# Fitting an antibody Fv to an HPt domain-containing protein

The target, an HPt domain-containing protein from Schleiferiaceae: MGNLFSLRQLEELSGGMSEFVDSMIETFLEHTPTQLNDLVKAFKEGRWVDMGNLAHKIKPSIDLFEIPGIQQTIRDVEKIGKSGAPTPDLESKVMEVQNVLNEVFKQLRNR

The starting Fv: VH: QVQLQQSGAELVRPGTSVKISCKASGYTFTIPWFGWVKQRPGHGLEWIGDIKTVFDKINYNEKFKGKATLTADTSSSTAYMQLSSLTSEDSAVYFCATLYDFGMYWGQGTTLTVSS VL: DIQMTQSSSSFSVSLGDRTTITCKASEDVSNRLAWFQQKPGNAPRLLISGASTLRTGVPSRFSGSGSGKDYTLSITSLQTEDVATYYCQQYNKYPRTFGGGTKLEIK

Predicted starting complex, target first:
């Protein structure tokens, strides 16, 4: 199974400074799972604006790791949440973000 | 391309504090990292610390803990460094820098003069 | 802290010559070494990272080499715009540390 992320951007930004890449991965694995859990909880509790704000916080890391398939999805979750008006497809978007990020965490931990 | 604009020169008295800003522009993504460097004449370059803005994670040179406080506002792509309890040894040029896209970008420098 | 030593504080060199600048670390830095150029009144400019990786837009007359504790920046066919101070920096361990700098001047 292929990886759901790319380190290409981090490696190019580091200019061969591998400690920077490793530090960013470590921080991502320490920090982002909690934010994801809080996002899903906010969705289940109908706290739409909180959910949108958490999506806003996670979005930069999705972009940094070039996680395909959810870059637009996290932006949609952010936009819907901040509007305070859930859409019929919100649940599927939140679950997609959760499923993809959980697989990314698993893949990064086992690399 | 990405540009970093630092706040202007400061002339201050000993014992006070200053806050230096570093605003990034010319990009479409959140800047993931800002670093800070001090340069005094004849002393070369000293790394003060850096902040991973994506995670609000800060690494300080121990020499500058208690002296420097690094923060960032990701919505405005601005990094800040506050220097406290200023002495004449804090008189220097301070630079911010970032790693973004395929390059390293530096601010123009902020000259701080601490004088009685 | 890892001490970075640049043994010469300045060199005078002729245009067109090849010159080298050395940097010695107090411990192995595993090629996690950068070279910066700084001209008076300007911010530093990253030339080389990973000991030998030339950054985009840096002229090919610059090159880096070395391993372990001992690293070298080479400039072939020196030009007037190369007059500057050159710093090495290790980023293997925190705190990141710089060498004292080597100023190049034209004879």
């Amino acid at each position: 199974m292929g990886n759901l992320f790319s380190l290409r951007q981090l490696e190019e930004l580091s200019g061969g400074m591998s400690e920077f890449v490793d530090s960013m991965i470590e921080t991502f694995l320490e920090h982002t799972p909690t934010q994801l859990n809080d996002l899903v909880k906010a969705f289940k509790e109908g706290r739409w604006v909180d959910m949108g704000n958490l999506a806003h916080k996670i979005k930069p890391s999705i972009d940094l790791f070039e996680i395909p398939g959810i870059q637009q999805t996290i932006r949609d979750v952010e936009k819907i949440g901040k509007s305070g008006a859930p859409t019929p497809d919100l649940e599927s978007k939140v679950m997609e973000v959760q499923n993809v990020l959980n697989e990314v965490f698993k893949q990064l931990r086992n690399r | 391309q990405v540009q970093l604009q630092q706040s202007g020169a400061e002339l201050v008295r000993p014992g006070t504090s200053v806050k230096i800003s570093c605003k990034a522009s010319g990009y479409t993504f959140t800047i993931p990292w800002f670093g800070w460097v001090k340069q005094r004449p004849g002393h070369g370059l000293e790394w003060i610390g850096d902040i991973k803005t994506v995670f609000d994670k800060i690494n300080y040179n121990e020499k500058f803990k208690g002296k420097a406080t690094l923060t960032a506002d990701t919505s405005s792509s601005t990094a800040y460094m506050q220097l406290s309890s200023l002495t004449s040894e804090d008189s220097a040029v301070y630079f911010c820098a970032t790693l973004y896209d395929f390059g390293m970008y530096w601010g123009q420098g902020t000259t701080l003069t601490v004088s009685s | 802290d890892i001490q970075m030593t640049q043994s010469s504080s300045s060199f005078s060199v002729s245009l067109g010559d090849r010159t080298t600048i050395t940097c010695k670390a107090s411990e192995d830095v595993s090629n996690r070494l950068a070279w910066f150029q700084q001209k008076p009144g300007n911010a530093p400019r990253l030339l080389i990272s990973g000991a030998s990786t030339l950054r985009t837009g840096v002229p090919s007359r610059f090159s880096g080499s070395g391993s372990g504790k001992d690293y070298t920046l080479s400039i072939t066919s020196l030009q007037t715009e190369d007059v500057a101070t050159y710093y090495c920096q290790q980023y293997n361990k925190y705190p990141r540390t710089f060498g004292g700098g080597t100023k190049l001047e034209i004879k």

The site includes a loop, Ser14 to Met17, and helices bearing hydrophobic Phe20, Met24, Phe28 and Leu64, with acidic Glu12 and Glu19 nearby. Binder residues are marked VH or VL and numbered sequentially along each chain; unmarked residues are the target's.

Every structure and outcome here comes from computational prediction, and none from measurement. Each mutant is compared with the parent sequence, the best design so far.

## VH lysine 52 to phenylalanine, VH leucine 99 to valine

Problem: VH Lys52 hydrogen-bonds to Ser23 and touches Met24; VH Leu99 rests against Met17 and Phe20. Do these mutations compromise predicted binding?

Solution: Yes, they do, and the parent stays. The mutant cannot be placed reliably, so contacts offer no explanation.

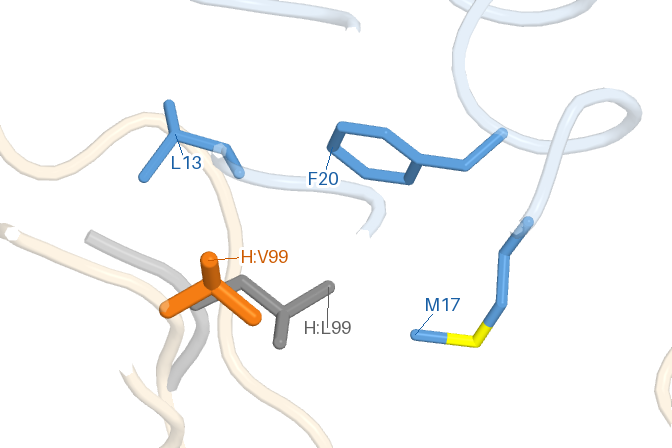
VH leucine 99 to valine, overlaid on the parent's pose near Leu13, Met17 and Phe20, with the old side chain gray, the new orange and the target blue. These views use one predicted model apiece and draw its polar contacts as dashes; the description keeps to bonds found in a majority of the models.

## VH aspartate 101 to isoleucine

Problem: VH Asp101 grazes Glu12 and Leu13. Would you kindly say whether this mutant is predicted to bind more tightly or more loosely?

Solution: More tightly, by prediction, and it becomes the parent. VH Ile101 makes a backbone-to-backbone hydrogen bond with Glu12, and the VH Phe55 backbone bonds to His31. Removing a negative charge beside Glu12 probably helps.

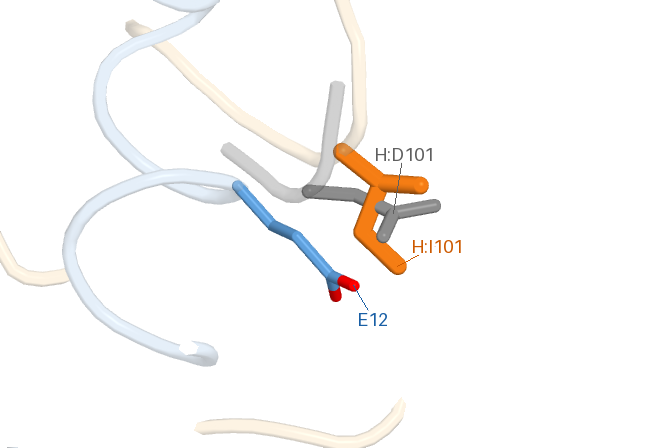
VH aspartate 101 to isoleucine beside Glu12, with the old binder overlaid on the new pose.

## VH proline 32 to leucine, VH leucine 99 to tyrosine, VH tyrosine 100 to arginine, VL arginine 55 to glutamine

Problem: VH Pro32 and VH Tyr100 touch Leu13, VH Leu99 meets Ser14, Met17 and Phe20, and VL Arg55 hydrogen-bonds to Gly15's backbone. Classify the predicted effect: affinity-enhancing, affinity-reducing or neutral.

Solution: Affinity-reducing, as modelled, so nothing carries forward. No dependable pose emerges, and no single mutation can be blamed.

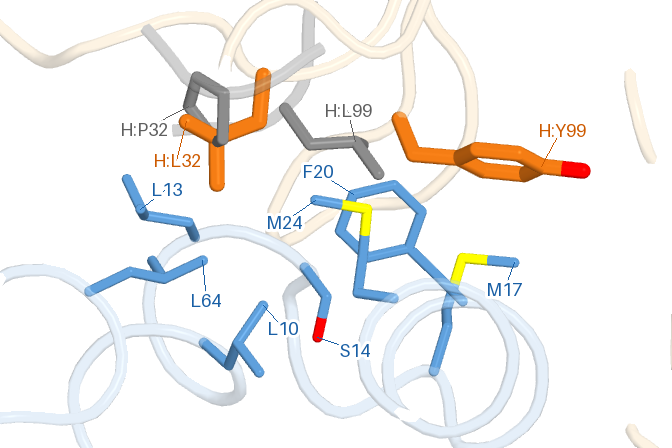
VH leucine 99 to tyrosine and VH proline 32 to leucine, with Leu13, Met17, Phe20 and Met24.

## VH leucine 99 to valine, VL tyrosine 91 to lysine

Problem: VH Leu99 lies against Ser14, Met17 and Phe20, and VL Tyr91 against Met17 and Glu19. Does this pair compromise predicted binding?

Solution: No, it is a large predicted improvement, and both mutations are kept. VH Val99 retains those neighbours, while VL Lys91 touches only Glu19, whose charge it may complement. Neither earns sole credit, and the same valine appears in an earlier losing pair.

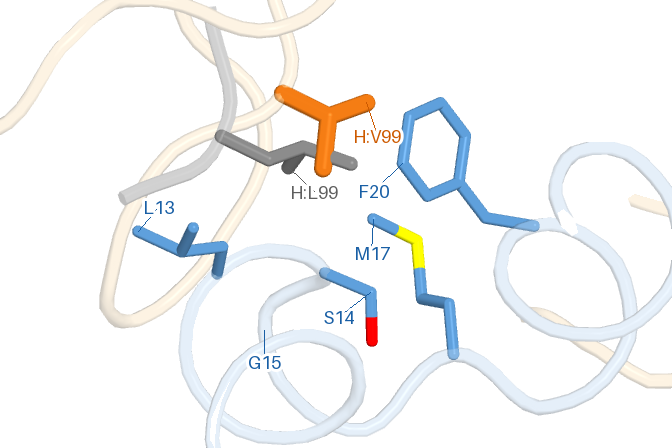
VH leucine 99 to valine, with Ser14, Met17 and Phe20.

## VL arginine 55 to valine

Problem: VL Arg55 hydrogen-bonds to Gly15's backbone. Would you expect tighter or looser binding than the parent's?

Solution: Looser, unfortunately, in the prediction. VL Val55 has no lasting contact, although the VL Gly50 backbone gains a bond to Glu19. Arginine's long polar reach probably helps hold the target's loop.

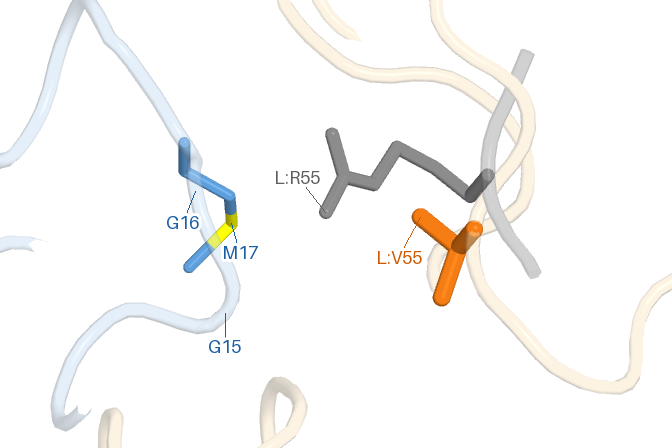
VL arginine 55 to valine, with Gly15, Gly16 and Met17.

## VH phenylalanine 29 to tryptophan, VH lysine 52 to tyrosine, VH valine 54 to leucine, VL serine 49 to lysine

Problem: VH Phe29 touches Leu13, VH Lys52 hydrogen-bonds to Ser23 and Thr27, VH Val54 meets Pro60 and Leu64, and VL Ser49 meets Met17. Classify predicted affinity as enhanced, reduced or unchanged.

Solution: Predicted affinity is greatly reduced. Every replacement is larger, so crowding is plausible, but there is no trustworthy pose to confirm it.

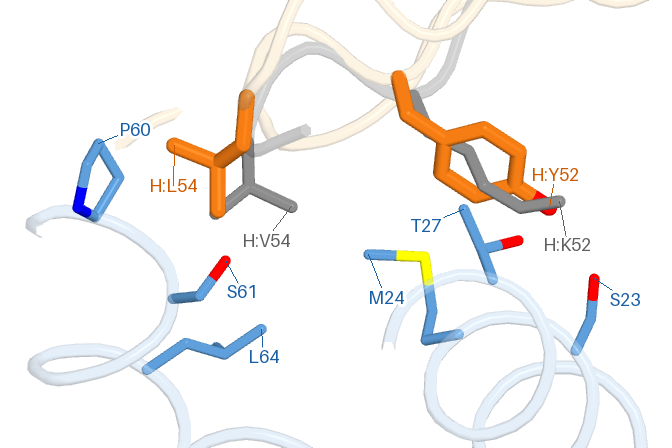
VH lysine 52 to tyrosine and VH valine 54 to leucine, overlaid on the parent's pose near Ser23, Thr27, Pro60 and Leu64.

## VH phenylalanine 29 to arginine, VL arginine 32 to tyrosine, VL arginine 55 to glutamine, VL arginine 96 to tyrosine

Problem: VH Phe29 touches Leu13, VL Arg32 salt-bridges Asp22, and VL Arg55 and VL Arg96 hydrogen-bond to Gly15 and Ser23 respectively. Does this set compromise predicted binding?

Solution: Yes, it does. VH Arg29 salt-bridges Glu12 and VL Tyr32 hydrogen-bonds to Asp22, but VL Gln55 and VL Tyr96 only skim the target. The lost arginine interactions may outweigh the gains.

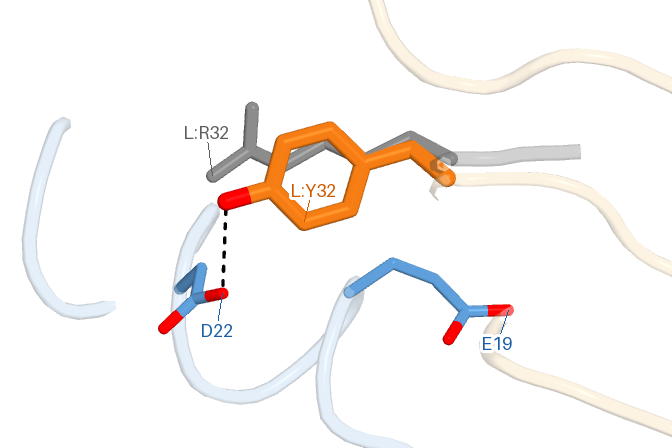
VL arginine 32 to tyrosine, with Glu19 and Asp22.

## VL tyrosine 94 to asparagine

Problem: VL Tyr94 just brushes Ser23. Could you tell me whether modelled binding tightens or loosens?

Solution: Modelled binding loosens. VL Asn94 makes no stable contact, and VL Arg32 stops resting against Glu19. The effect may be indirect; the contacts explain little.

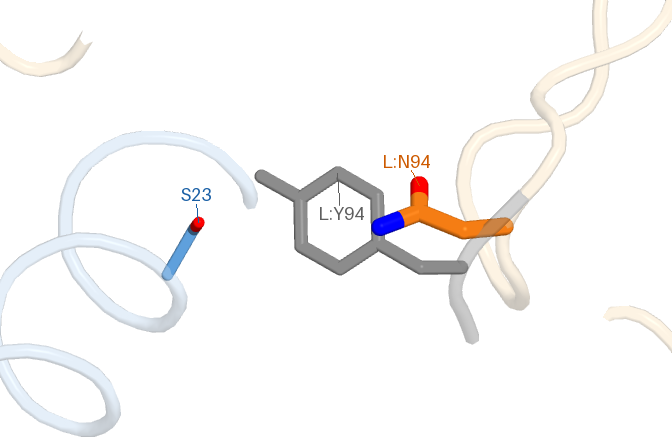
VL tyrosine 94 to asparagine, with Ser23.

## VH lysine 52 to arginine

Problem: VH Lys52 touches Met24 and hydrogen-bonds to Ser23 and Thr27. Classify this mutation as enhancing, reducing or neutral for predicted affinity.

Solution: It reduces predicted affinity sharply. VH Arg52 keeps the Ser23 bond and touches Met24 and Thr27, but loses the Thr27 bond. Its broad charged tip may fit this helix poorly.

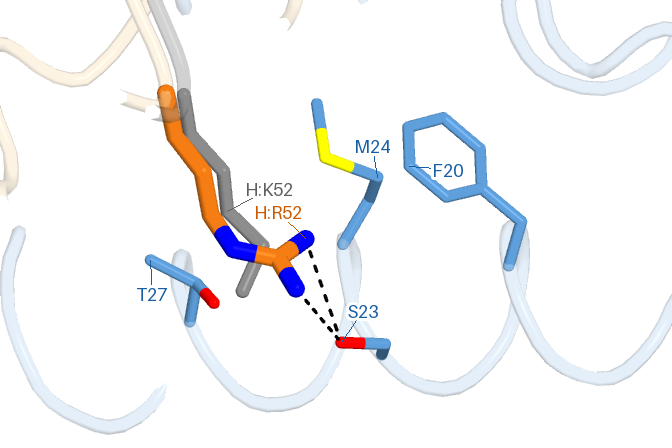
VH lysine 52 to arginine, with Phe20, Ser23, Met24 and Thr27.

## VH phenylalanine 55 to tyrosine

Problem: VH Phe55 nestles among Met24, Thr27, Phe28 and Ser61. Does adding a hydroxyl compromise predicted binding?

Solution: Yes, severely. VH Tyr55 hydrogen-bonds to Met24's backbone, and its own backbone to His31, but it loses Ser61. Burying a hydroxyl in this largely hydrophobic pocket probably costs more than the bonds repay.

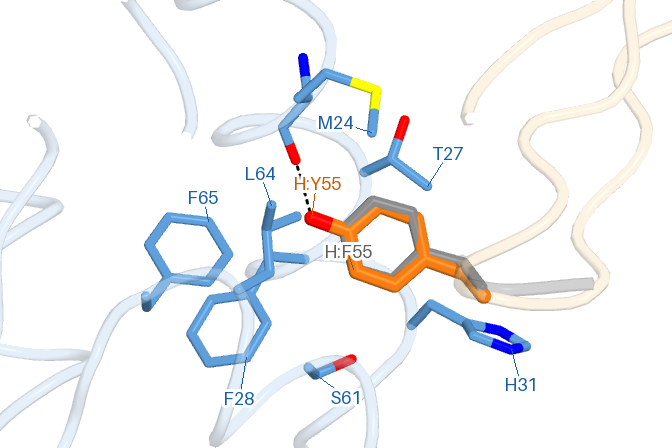
VH phenylalanine 55 to tyrosine, with Met24, Thr27, Phe28, His31 and Ser61.

## VH lysine 52 to phenylalanine

Problem: VH Lys52 still bonds to Ser23 and Thr27 beside Met24. Would you kindly predict tighter or looser binding?

Solution: Tighter, as computed, giving a new parent. VH Phe52 lies against Ser23, Met24 and Thr27, while VH Pro32 gains Met24 and VH Phe55 gains Leu64. Nonpolar packing apparently repays the lost bonds. The first mutant loses with the same VH Phe52 and VH Val99, so the surrounding sequence seems to matter.

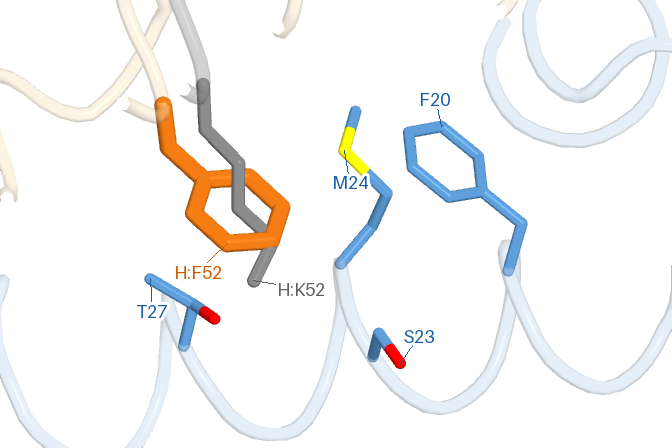
VH lysine 52 to phenylalanine, with Phe20, Ser23, Met24 and Thr27.

## VH phenylalanine 52 to tyrosine, VH valine 99 to leucine, VL glycine 50 to lysine, VL tyrosine 94 to threonine

Problem: VH Phe52 covers Ser23, Met24 and Thr27; VH Val99 meets Ser14, Met17 and Phe20. The VL Gly50 backbone bonds to Glu19, and VL Tyr94 lacks a consistent partner. Classify the predicted effect: enhancing, reducing or neutral.

Solution: Strongly affinity-reducing, by prediction. VH Tyr52 loses Ser23, VH Leu99 loses Ser14, and VL Thr94 stays unengaged. VL Lys50 bonds to Ser18, but VL Arg32 loses its Asp22 salt bridge. Any of these changes may contribute.

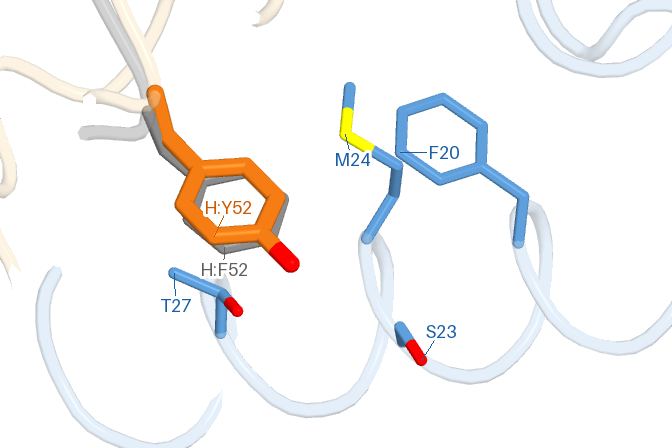
VH phenylalanine 52 to tyrosine, with Phe20, Ser23, Met24 and Thr27.

## VH phenylalanine 102 to tyrosine

Problem: VH Phe102 hardly reaches Gly15. Does adding a hydroxyl compromise predicted binding?

Solution: No, it roughly matches the parent, which stays. VH Tyr102 also only grazes Gly15, probably leaving the hydroxyl little to do.

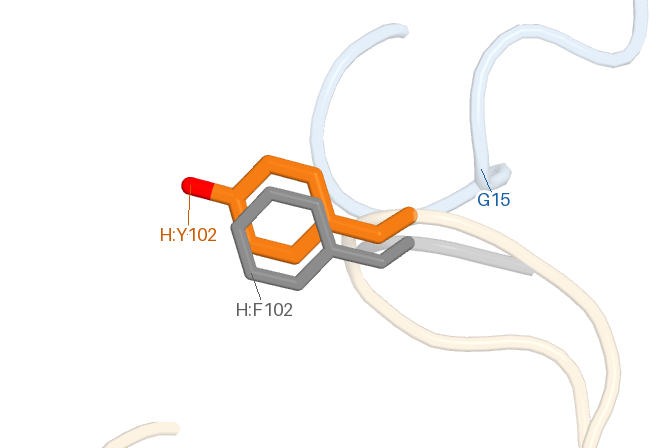
VH phenylalanine 102 to tyrosine, with Gly15.

## VH isoleucine 101 to lysine, VH phenylalanine 102 to tyrosine, VH glycine 103 to threonine, VH methionine 104 to glutamate

Problem: VH Ile101 rests on Leu13; the others lightly brush Gly15, Met17 or both. Would you expect tighter or looser binding?

Solution: Tighter, as modelled, and all four enter the parent sequence. VH Lys101 forms backbone-to-backbone hydrogen bonds with Leu13, Gly16 and Met17. VH Tyr102 meets Gly16, while VH Thr103 and VH Glu104 skim Met17. The two loops probably fit together better, though credit cannot be divided.

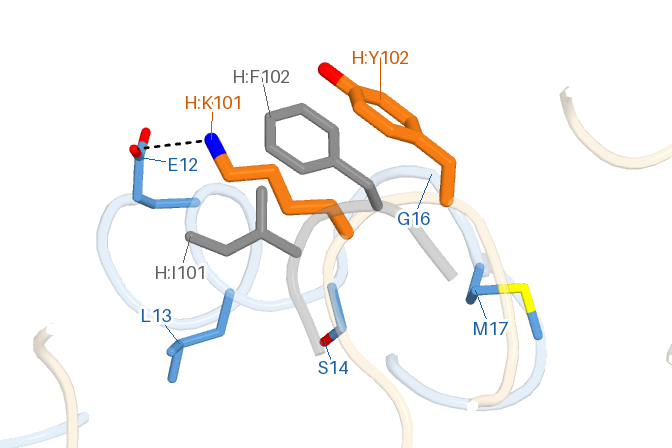
VH isoleucine 101 to lysine and VH phenylalanine 102 to tyrosine near Leu13, Gly16 and Met17, with the old binder overlaid on the new pose.

## VH lysine 101 to tyrosine

Problem: The VH Lys101 backbone bonds to Leu13, Gly16 and Met17. Classify predicted affinity as enhanced, reduced or unchanged.

Solution: Predicted affinity is greatly reduced. VH Tyr101 leans on Glu12 and Leu13, the pose shifts, and of those bonds only Leu13's survives. The bulky ring may pull the loops out of register.

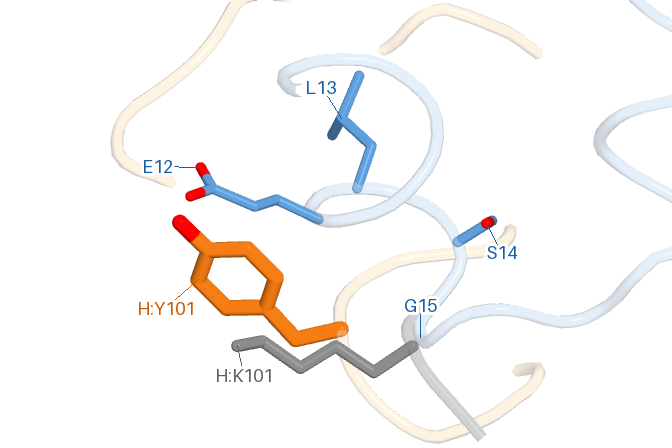
VH lysine 101 to tyrosine, with Glu12, Leu13, Ser14 and Gly15.

## What does this target want?

The best design overall: VH: QVQLQQSGAELVRPGTSVKISCKASGYTFTIPWFGWVKQRPGHGLEWIGDIFTVFDKINYNEKFKGKATLTADTSSSTAYMQLSSLTSEDSAVYFCATVYKYTEYWGQGTTLTVSS VL: DIQMTQSSSSFSVSLGDRTTITCKASEDVSNRLAWFQQKPGNAPRLLISGASTLRTGVPSRFSGSGSGKDYTLSITSLQTEDVATYYCQQKNKYPRTFGGGTKLEIK

It carries the new residues VH Phe52, VH Val99, VH Lys101, VH Tyr102, VH Thr103, VH Glu104 and VL Lys91. Its interface is confidently modelled, and its predicted binding far exceeds the starting Fv's.

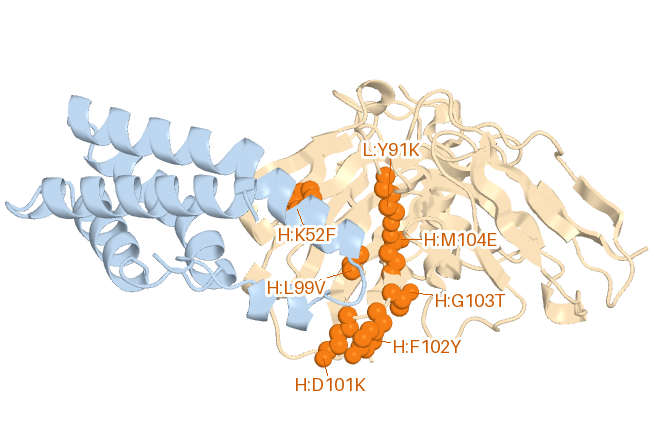
The final complex, with the target pale blue, the binder pale orange and side chains differing from the start as orange spheres.

On the helices, the predictions favor nonpolar side chains: VH Phe55 among Met24, Phe28, Leu64 and Phe65, VH Val99 and the unvaried VH Trp33 against Phe20, and, in this background, VH Phe52 over Met24 and Thr27.

At the target's loop, they favor backbone hydrogen bonding, through VH Lys101's main chain and VL Arg55's long side chain. Along the acidic edge they favor positive charge, with VL Arg32 pairing with Asp22 and Glu26.

They argue against arginine at VH 52, tyrosine at VH 55, aspartate or tyrosine at VH 101, and shortening VL Arg55 or VL Tyr94.